Q: The target is an HxlR family transcriptional regulator from Alphaproteobacteria.

Target sequence: MGGMTAPCPIALTMDVLGDRWSLVVLRDIMFGGRRTFRDLLSGSPEGIASNILSARLKRLVAEGLLTKRPDPGHSQRVHYTLTAPAIALVPVMATLSAWGRAHRPGAGSACSCGQLAQLDGAADWQAVMDALTARHLADPEGGLTAPLPPILARLATPPGRAQTETMP

Starting minibinder: GYKEALKEIVENKDEYYNLFAKMSPEEIDARFQDLVKEVDDDAFDIIMEFVLAVSDIEGKDSKKFEKYFRKFIRNLEKLLQ

Predicted complex (target, then binder):
């Protein structure tokens, strides 16, 4: 329940996203391309603990930012799929990344959020949101197996990996 | 490899039951941290189902722990067939 007056939308947002890990987990799904508990756990640049990851995924599902889908090839495995409200956070994540890079000493590119700062303005953000919508919402089963489109593949590339002069 | 570690658990299940029953959920999770990096996806799912189920037990409930441990062993036996 909010305060004695209509609650601030920022405060309402913090009820969902205002912890250490929720945006980091969403970043790893959204831009890191990680869709399973194992990939999220093993690929966490910050080293999220398994019980924390489990609790955050349950909360993000309960709050309507993720859905769980069974893997058609592995009935015991589930995949996490972004919802439209979660995809709408792309501009928020882009501006948070830009702020962190500008104001936090030692900010680097240990995660895909470094690549996110190369997105220039609302047209790039919309292209990312459109790609996520196509992958997560329009064809959620096909999106589990199809190669990442180039705009998402660039975001998922580990930023610390050396680039060779040849690209396929 | 990791299948030898899983076979040891199954073959010595009474000893591992007694060991894990004395451990906190956090200690059990830590015991598996290195192993889960090396196992295939099916083994990962079996191990993490056990680890996370034990973490969700409120207070001390040895009946729930025994239920989760038996399921863990049964699933490992099926995997190793």
């Amino acid at each position: 329940m909010g305060g004695m007056t209509a609650p601030c939308p920022i405060a309402l947002t913090m009820d969902v996203l205002g912890d250490r890990w929720s945006l980091v987990v969403l970043r790893d799904i959204m831009f890191g391309g990680r869709r399973t508990f194992r990939d999220l756990l093993s690929g966490s640049p910050e080293g999220i603990a398994s019980n924390i990851l489990s609790a955050r995924l349950k909360r993000l599902v309960a709050e309507g930012l993720l859905t769980k889908r069974p893997d058609p090839g592995h009935s015991q495995r589930v995949h996490y799929t972004l919802t439209a409200p979660a995809i709408a956070l792309v501009p928020v994540m882009a501006t948070l990344s830009a702020w962190g890079r500008a104001h936090r000493p030692g900010a680097g590119s240990a995660c895909s959020c470094g690549q996110l700062a190369q997105l220039d303005g609302a047209a790039d953000w919309q292209a990312v949101m459109d790609a996520l919508t196509a992958r997560h919402l329009a064809d959620p089963e096909g999106g589990l197996t199809a190669p990442l489109p180039p705009i998402l593949a660039r975001l998922a590339t580990p930023p610390g990996r050396a680039q060779t002069e040849t690209m396929p | 490899g990791y299948k030898e570690a899983l076979k040891e658990i199954v073959e010595n299940k009474d000893e591992y039951y007694n060991l894990f029953a004395k451990m906190s959920p956090e200690e059990i999770d830590a015991r598996f941290q290195d192993l889960v990096k090396e196992v295939d996806d099916d083994a990962f799912d079996i191990i993490m189902e056990f680890v996370l189920a034990v973490s969700d037990i409120e207070g001390k409930d040895s009946k729930k722990f025994e239920k989760y441990f038996r399921k863990f062993i049964r699933n490992l036996e099926k995997l190793l067939q």

Everything said here about structures and binding comes from computed predictions, not measurements. How does the binder mutation F44V fare in the first round?

A: It gives a poorer predicted binder. F44, in the binder's third helix, rests against target F37, R38 and L41, and with valine the complex cannot be modelled reliably. Valine is probably too small to cover that patch. The parent sequence stays as it is.

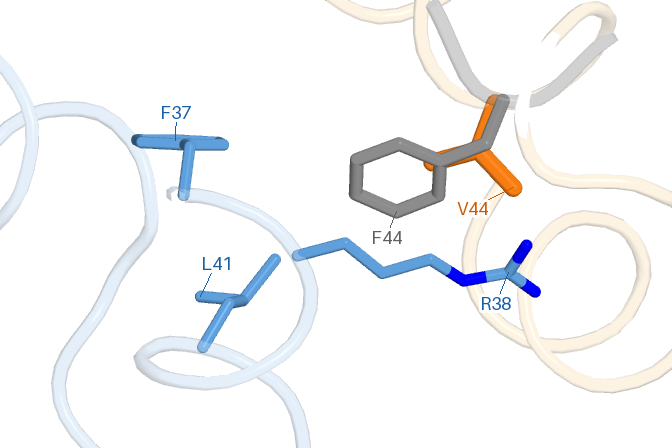
F44V overlaid on the parent's pose beside target F37, R38 and L41, with the old side chain gray, the new one orange and target residues blue. These views use one predicted model apiece and draw its polar contacts as dashes; the text follows the consensus of the predictions, so the two can differ.

Q: What about L52Y, in the same helix?

A: The calculation disfavors it. Binder L52 lies against target F37, S50 and S54, whereas the tyrosine variant finds no dependable placement. The ring may be too bulky for that site.

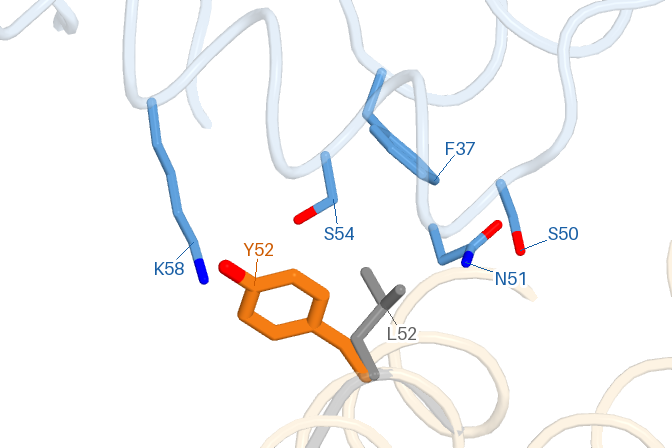
L52Y overlaid on the parent's pose, with target F37, S50, N51, S54 and K58.

Q: And F44W/M48E together?

A: That variant is a poorer predicted binder. Binder F44 and M48 both touch target F37 in the parent, and the docking becomes uncertain once they change. Either a larger ring or a charge beside that hydrophobic residue could be responsible.

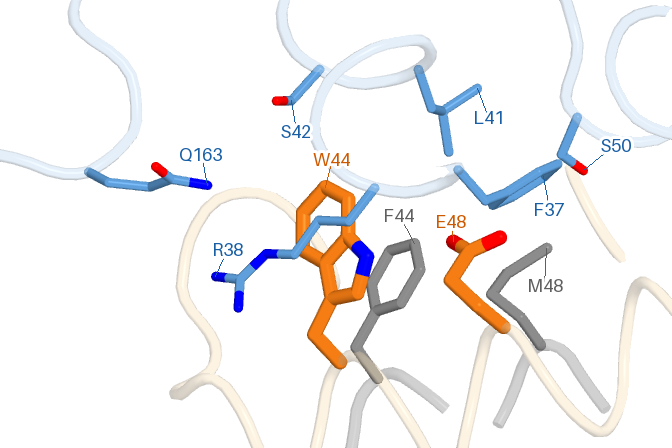
F44W/M48E with target F37, R38, L41, S42, S50 and Q163.

Q: What does F44E do?

A: It is disfavored, and no convincing complex emerges. Glutamate could in principle pair with target R38, but it offers little hydrophobic surface to target F37 and L41. Together with the valine result, this suggests that the site needs a sizeable nonpolar side chain.

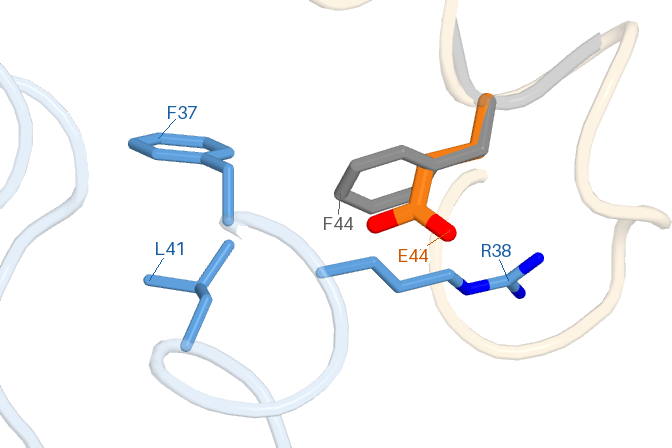
F44E overlaid on the parent's pose, with target F37, R38 and L41.

Q: How does L52R turn out?

A: It makes a poorer predicted binder, with no trustworthy pose to inspect. Arginine and tyrosine are both larger and more polar than leucine, so the surface around target F37, S50 and S54 may prefer something compact and nonpolar.

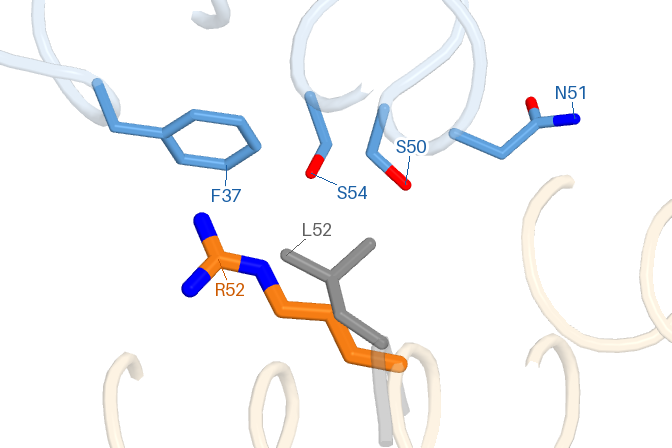
L52R with target F37, S50, N51 and S54.

Q: What happens with M48I?

A: The calculation favors it, and it enters the parent sequence. Isoleucine, in the third helix, leans on target F37 as methionine does. Meanwhile binder L52 loses touch with F37, and binder D56 loses its salt bridge to target K58. The contacts therefore do not explain the gain, though a more rigid hydrophobic side chain may fit better.

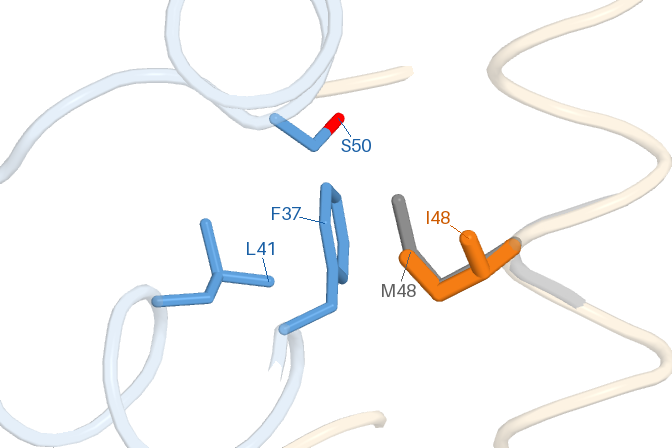
M48I with target F37, L41 and S50, the earlier binder overlaid on the new pose.

Q: What is the result of D41K?

A: It is a far poorer predicted binder. Binder D41, early in the third helix, forms salt bridges with target R38 and R77, and the lysine variant cannot be placed with confidence. Reversing the charge probably turns attraction to those arginines into repulsion.

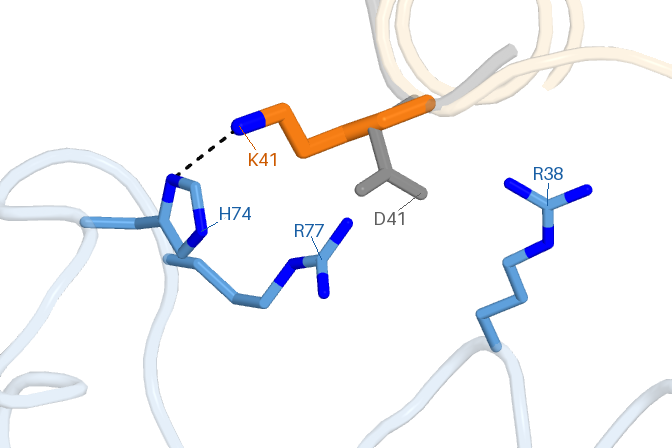
D41K with target R38, H74 and R77.

Q: And E38L, in the binder's second helix?

A: Predicted binding is about the same, so the mutation is not kept. Glutamate and leucine alike only graze target R38, which suggests that this side chain contributes little.

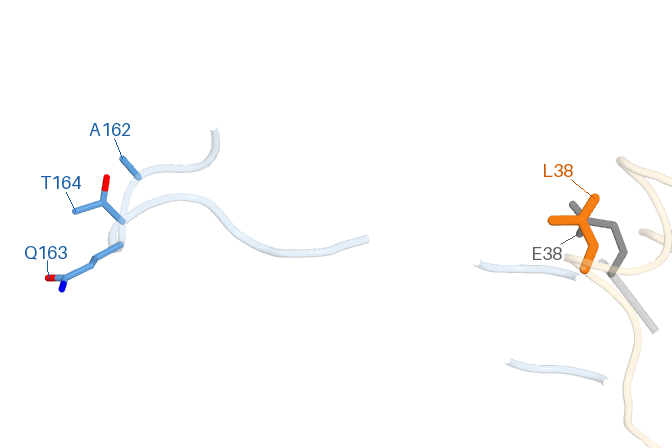
E38L with target A162, Q163 and T164.

Q: What comes of Q33L?

A: The calculation has no real preference, and the parent stands. Binder Q33, also in the second helix, just brushes target loop residues G47 and I48, while leucine makes no lasting contact. There seems to be little to lose.

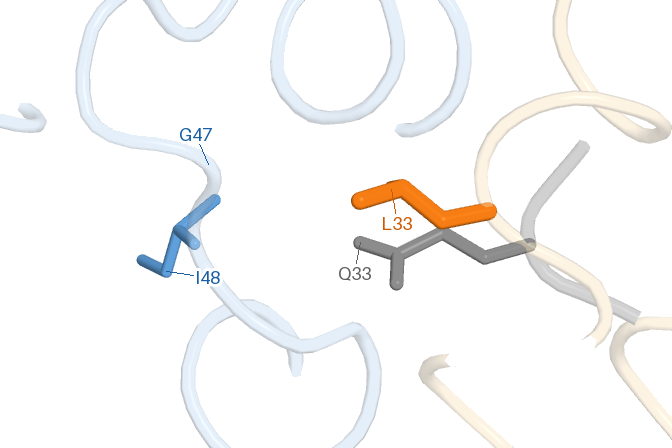
Q33L with target G47 and I48.

Q: How does the round with A5F/D34N go?

A: Predicted binding is essentially unchanged, and neither mutation is carried forward. These positions, in the binder's first and second helices respectively, have no persistent contact with the target before or after.

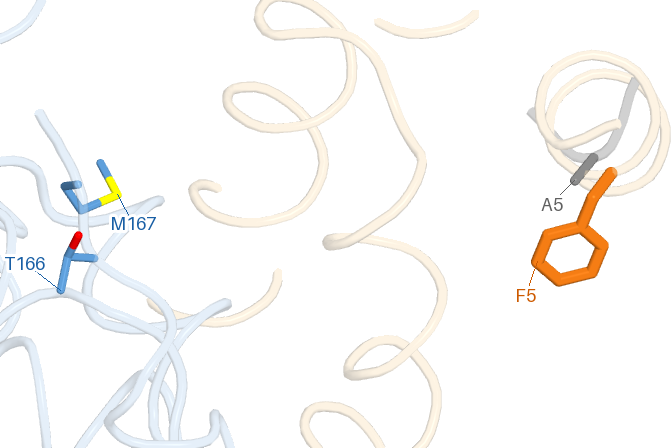
A5F with target T166 and M167.

Q: What about D29T/I48Y?

A: The pair is strongly disfavored by the calculation. Binder D29, in the second helix, hydrogen bonds to the side chain and backbone of target S50, while binder I48 sits against target F37. The variant has no reliable docked arrangement. Threonine may fail to reproduce those bonds, or tyrosine may crowd F37, but this round cannot separate the effects.

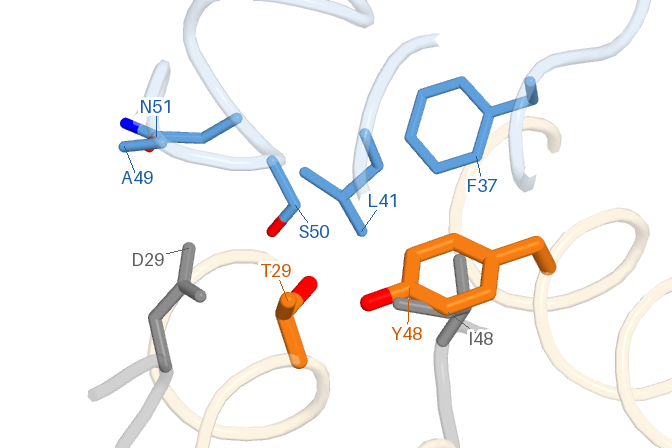
D29T/I48Y with target F37, L41, A49, S50 and N51.

Q: How does D45Y fare?

A: It yields a better predicted binder and joins M48I in the parent sequence. Binder D45, in the third helix, has a salt bridge to target R77. Tyrosine trades this for packing against target loop residues H74, Q76 and R77, and binder D42 gains a hydrogen bond to H74. Broader coverage of the loop seems to outweigh the lost charge pair.

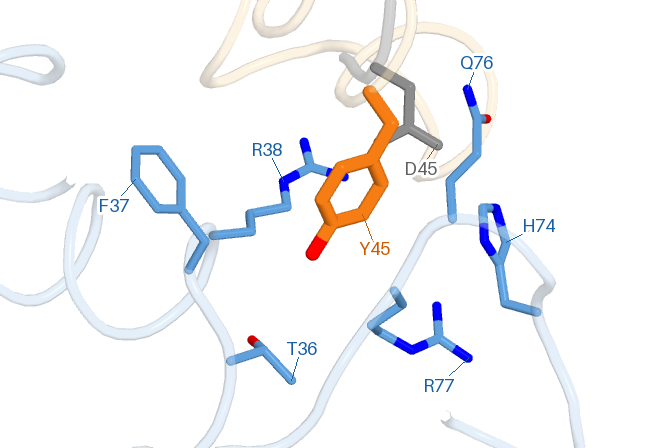
D45Y with target T36, F37, R38, H74, Q76 and R77.

Q: What does Q33R/V36I do?

A: This second-helix pair is favored by the calculation, and both mutations are kept. Where glutamine has no firm contact, binder R33 lies along target L41 and hydrogen bonds to the backbone of target I48. Binder I36 preserves valine's backbone hydrogen bond to target R38 and also reaches L41. Longer side chains plausibly enclose that leucine better, but neither mutation can be credited alone.

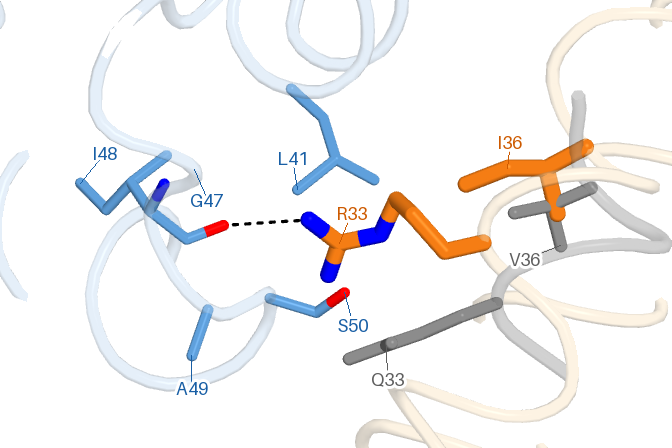
Q33R/V36I with target L41, G47, I48, A49 and S50.

Q: And S55D, in the third helix?

A: The result is a poorer predicted binder, so serine stays. Binder S55 nestles against target N51. Aspartate keeps that contact and adds a hydrogen bond to it, but binder R33 loses its bond to the backbone of target I48. That loss, or the cost of stripping water from a charged group, may outweigh the new bond.

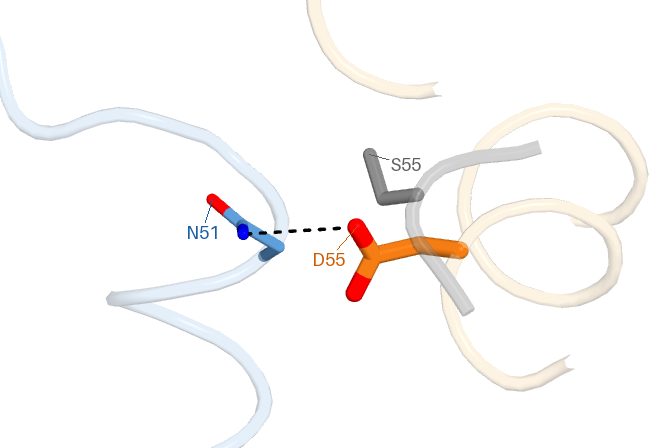
S55D with target N51.

Q: What happens with Y45T?

A: The calculation disfavors it. Threonine does not sustain the tyrosine's contacts with target H74, Q76 and R77, and the hydrogen bond from binder D42 to H74 disappears too. This supports the idea that the ring's reach matters at that loop.

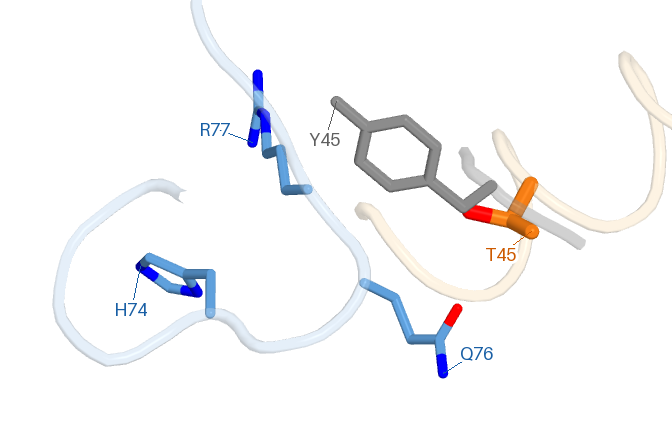
Y45T with target H74, Q76 and R77.

Q: How does K13Y/S55D turn out?

A: It is a poorer predicted binder than the parent. Binder position 13, in the first helix, does not steadily engage the target with either residue. Binder D55 again hydrogen bonds to target N51, and this time binder I36 loses contact with target L41. Since S55D is disfavored on its own, it is the likelier cause.

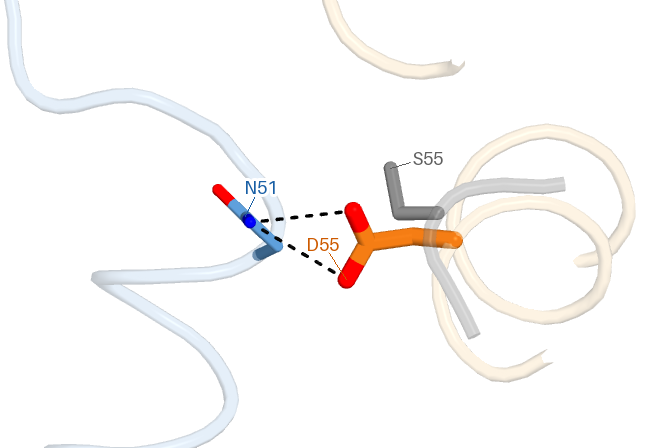
S55D, from the double mutant, with target N51.

Q: Which design comes out best overall?

A: The one carrying Q33R/V36I/D45Y/M48I. It is a far better predicted binder than the starting design, and its interface is modelled with confidence.

Its sequence: GYKEALKEIVENKDEYYNLFAKMSPEEIDARFRDLIKEVDDDAFYIIIEFVLAVSDIEGKDSKKFEKYFRKFIRNLEKLLQ

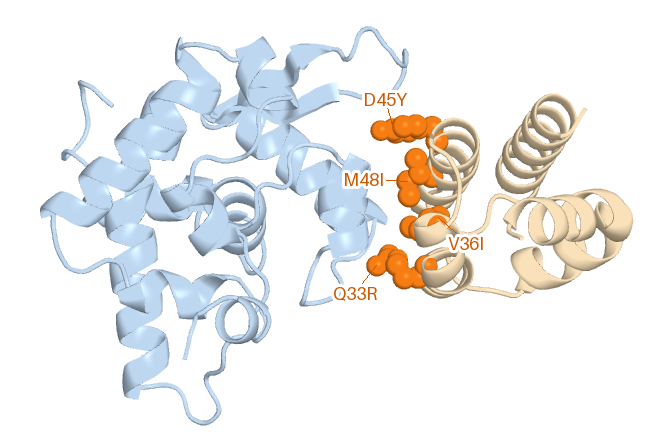
The whole final complex, with the target pale blue, the binder pale orange and side chains that differ from the start as orange spheres.

Q: So what does this target want from a binder?

A: The predictions favor a hydrophobic center on the binder's third helix: phenylalanine at 44 against target F37, R38 and L41, isoleucine at 48 against target F37, and leucine at 52 against target S50, N51 and S54. Beside it, they favor aspartate at 41 to pair with target R38 and R77, and tyrosine at 45 across target H74, Q76 and R77, with binder D42 bonding to H74. At 55, a small neutral serine is preferred to aspartate next to target N51.

From the second helix, the favored design offers D29 as a hydrogen-bond partner for target S50, and R33 with I36 around target L41. The backbone of binder I36 and of V39, in the following loop, also holds target R38.

The predictions argue most strongly against a positive charge at binder position 41 and against the D29T/I48Y combination. They also disfavor small or charged replacements at 44, bulky polar ones at 52, and a short side chain at 45. The mutations that leave a residue with little or no target contact make no appreciable difference, and an added hydrogen bond does not by itself ensure a better predicted binder.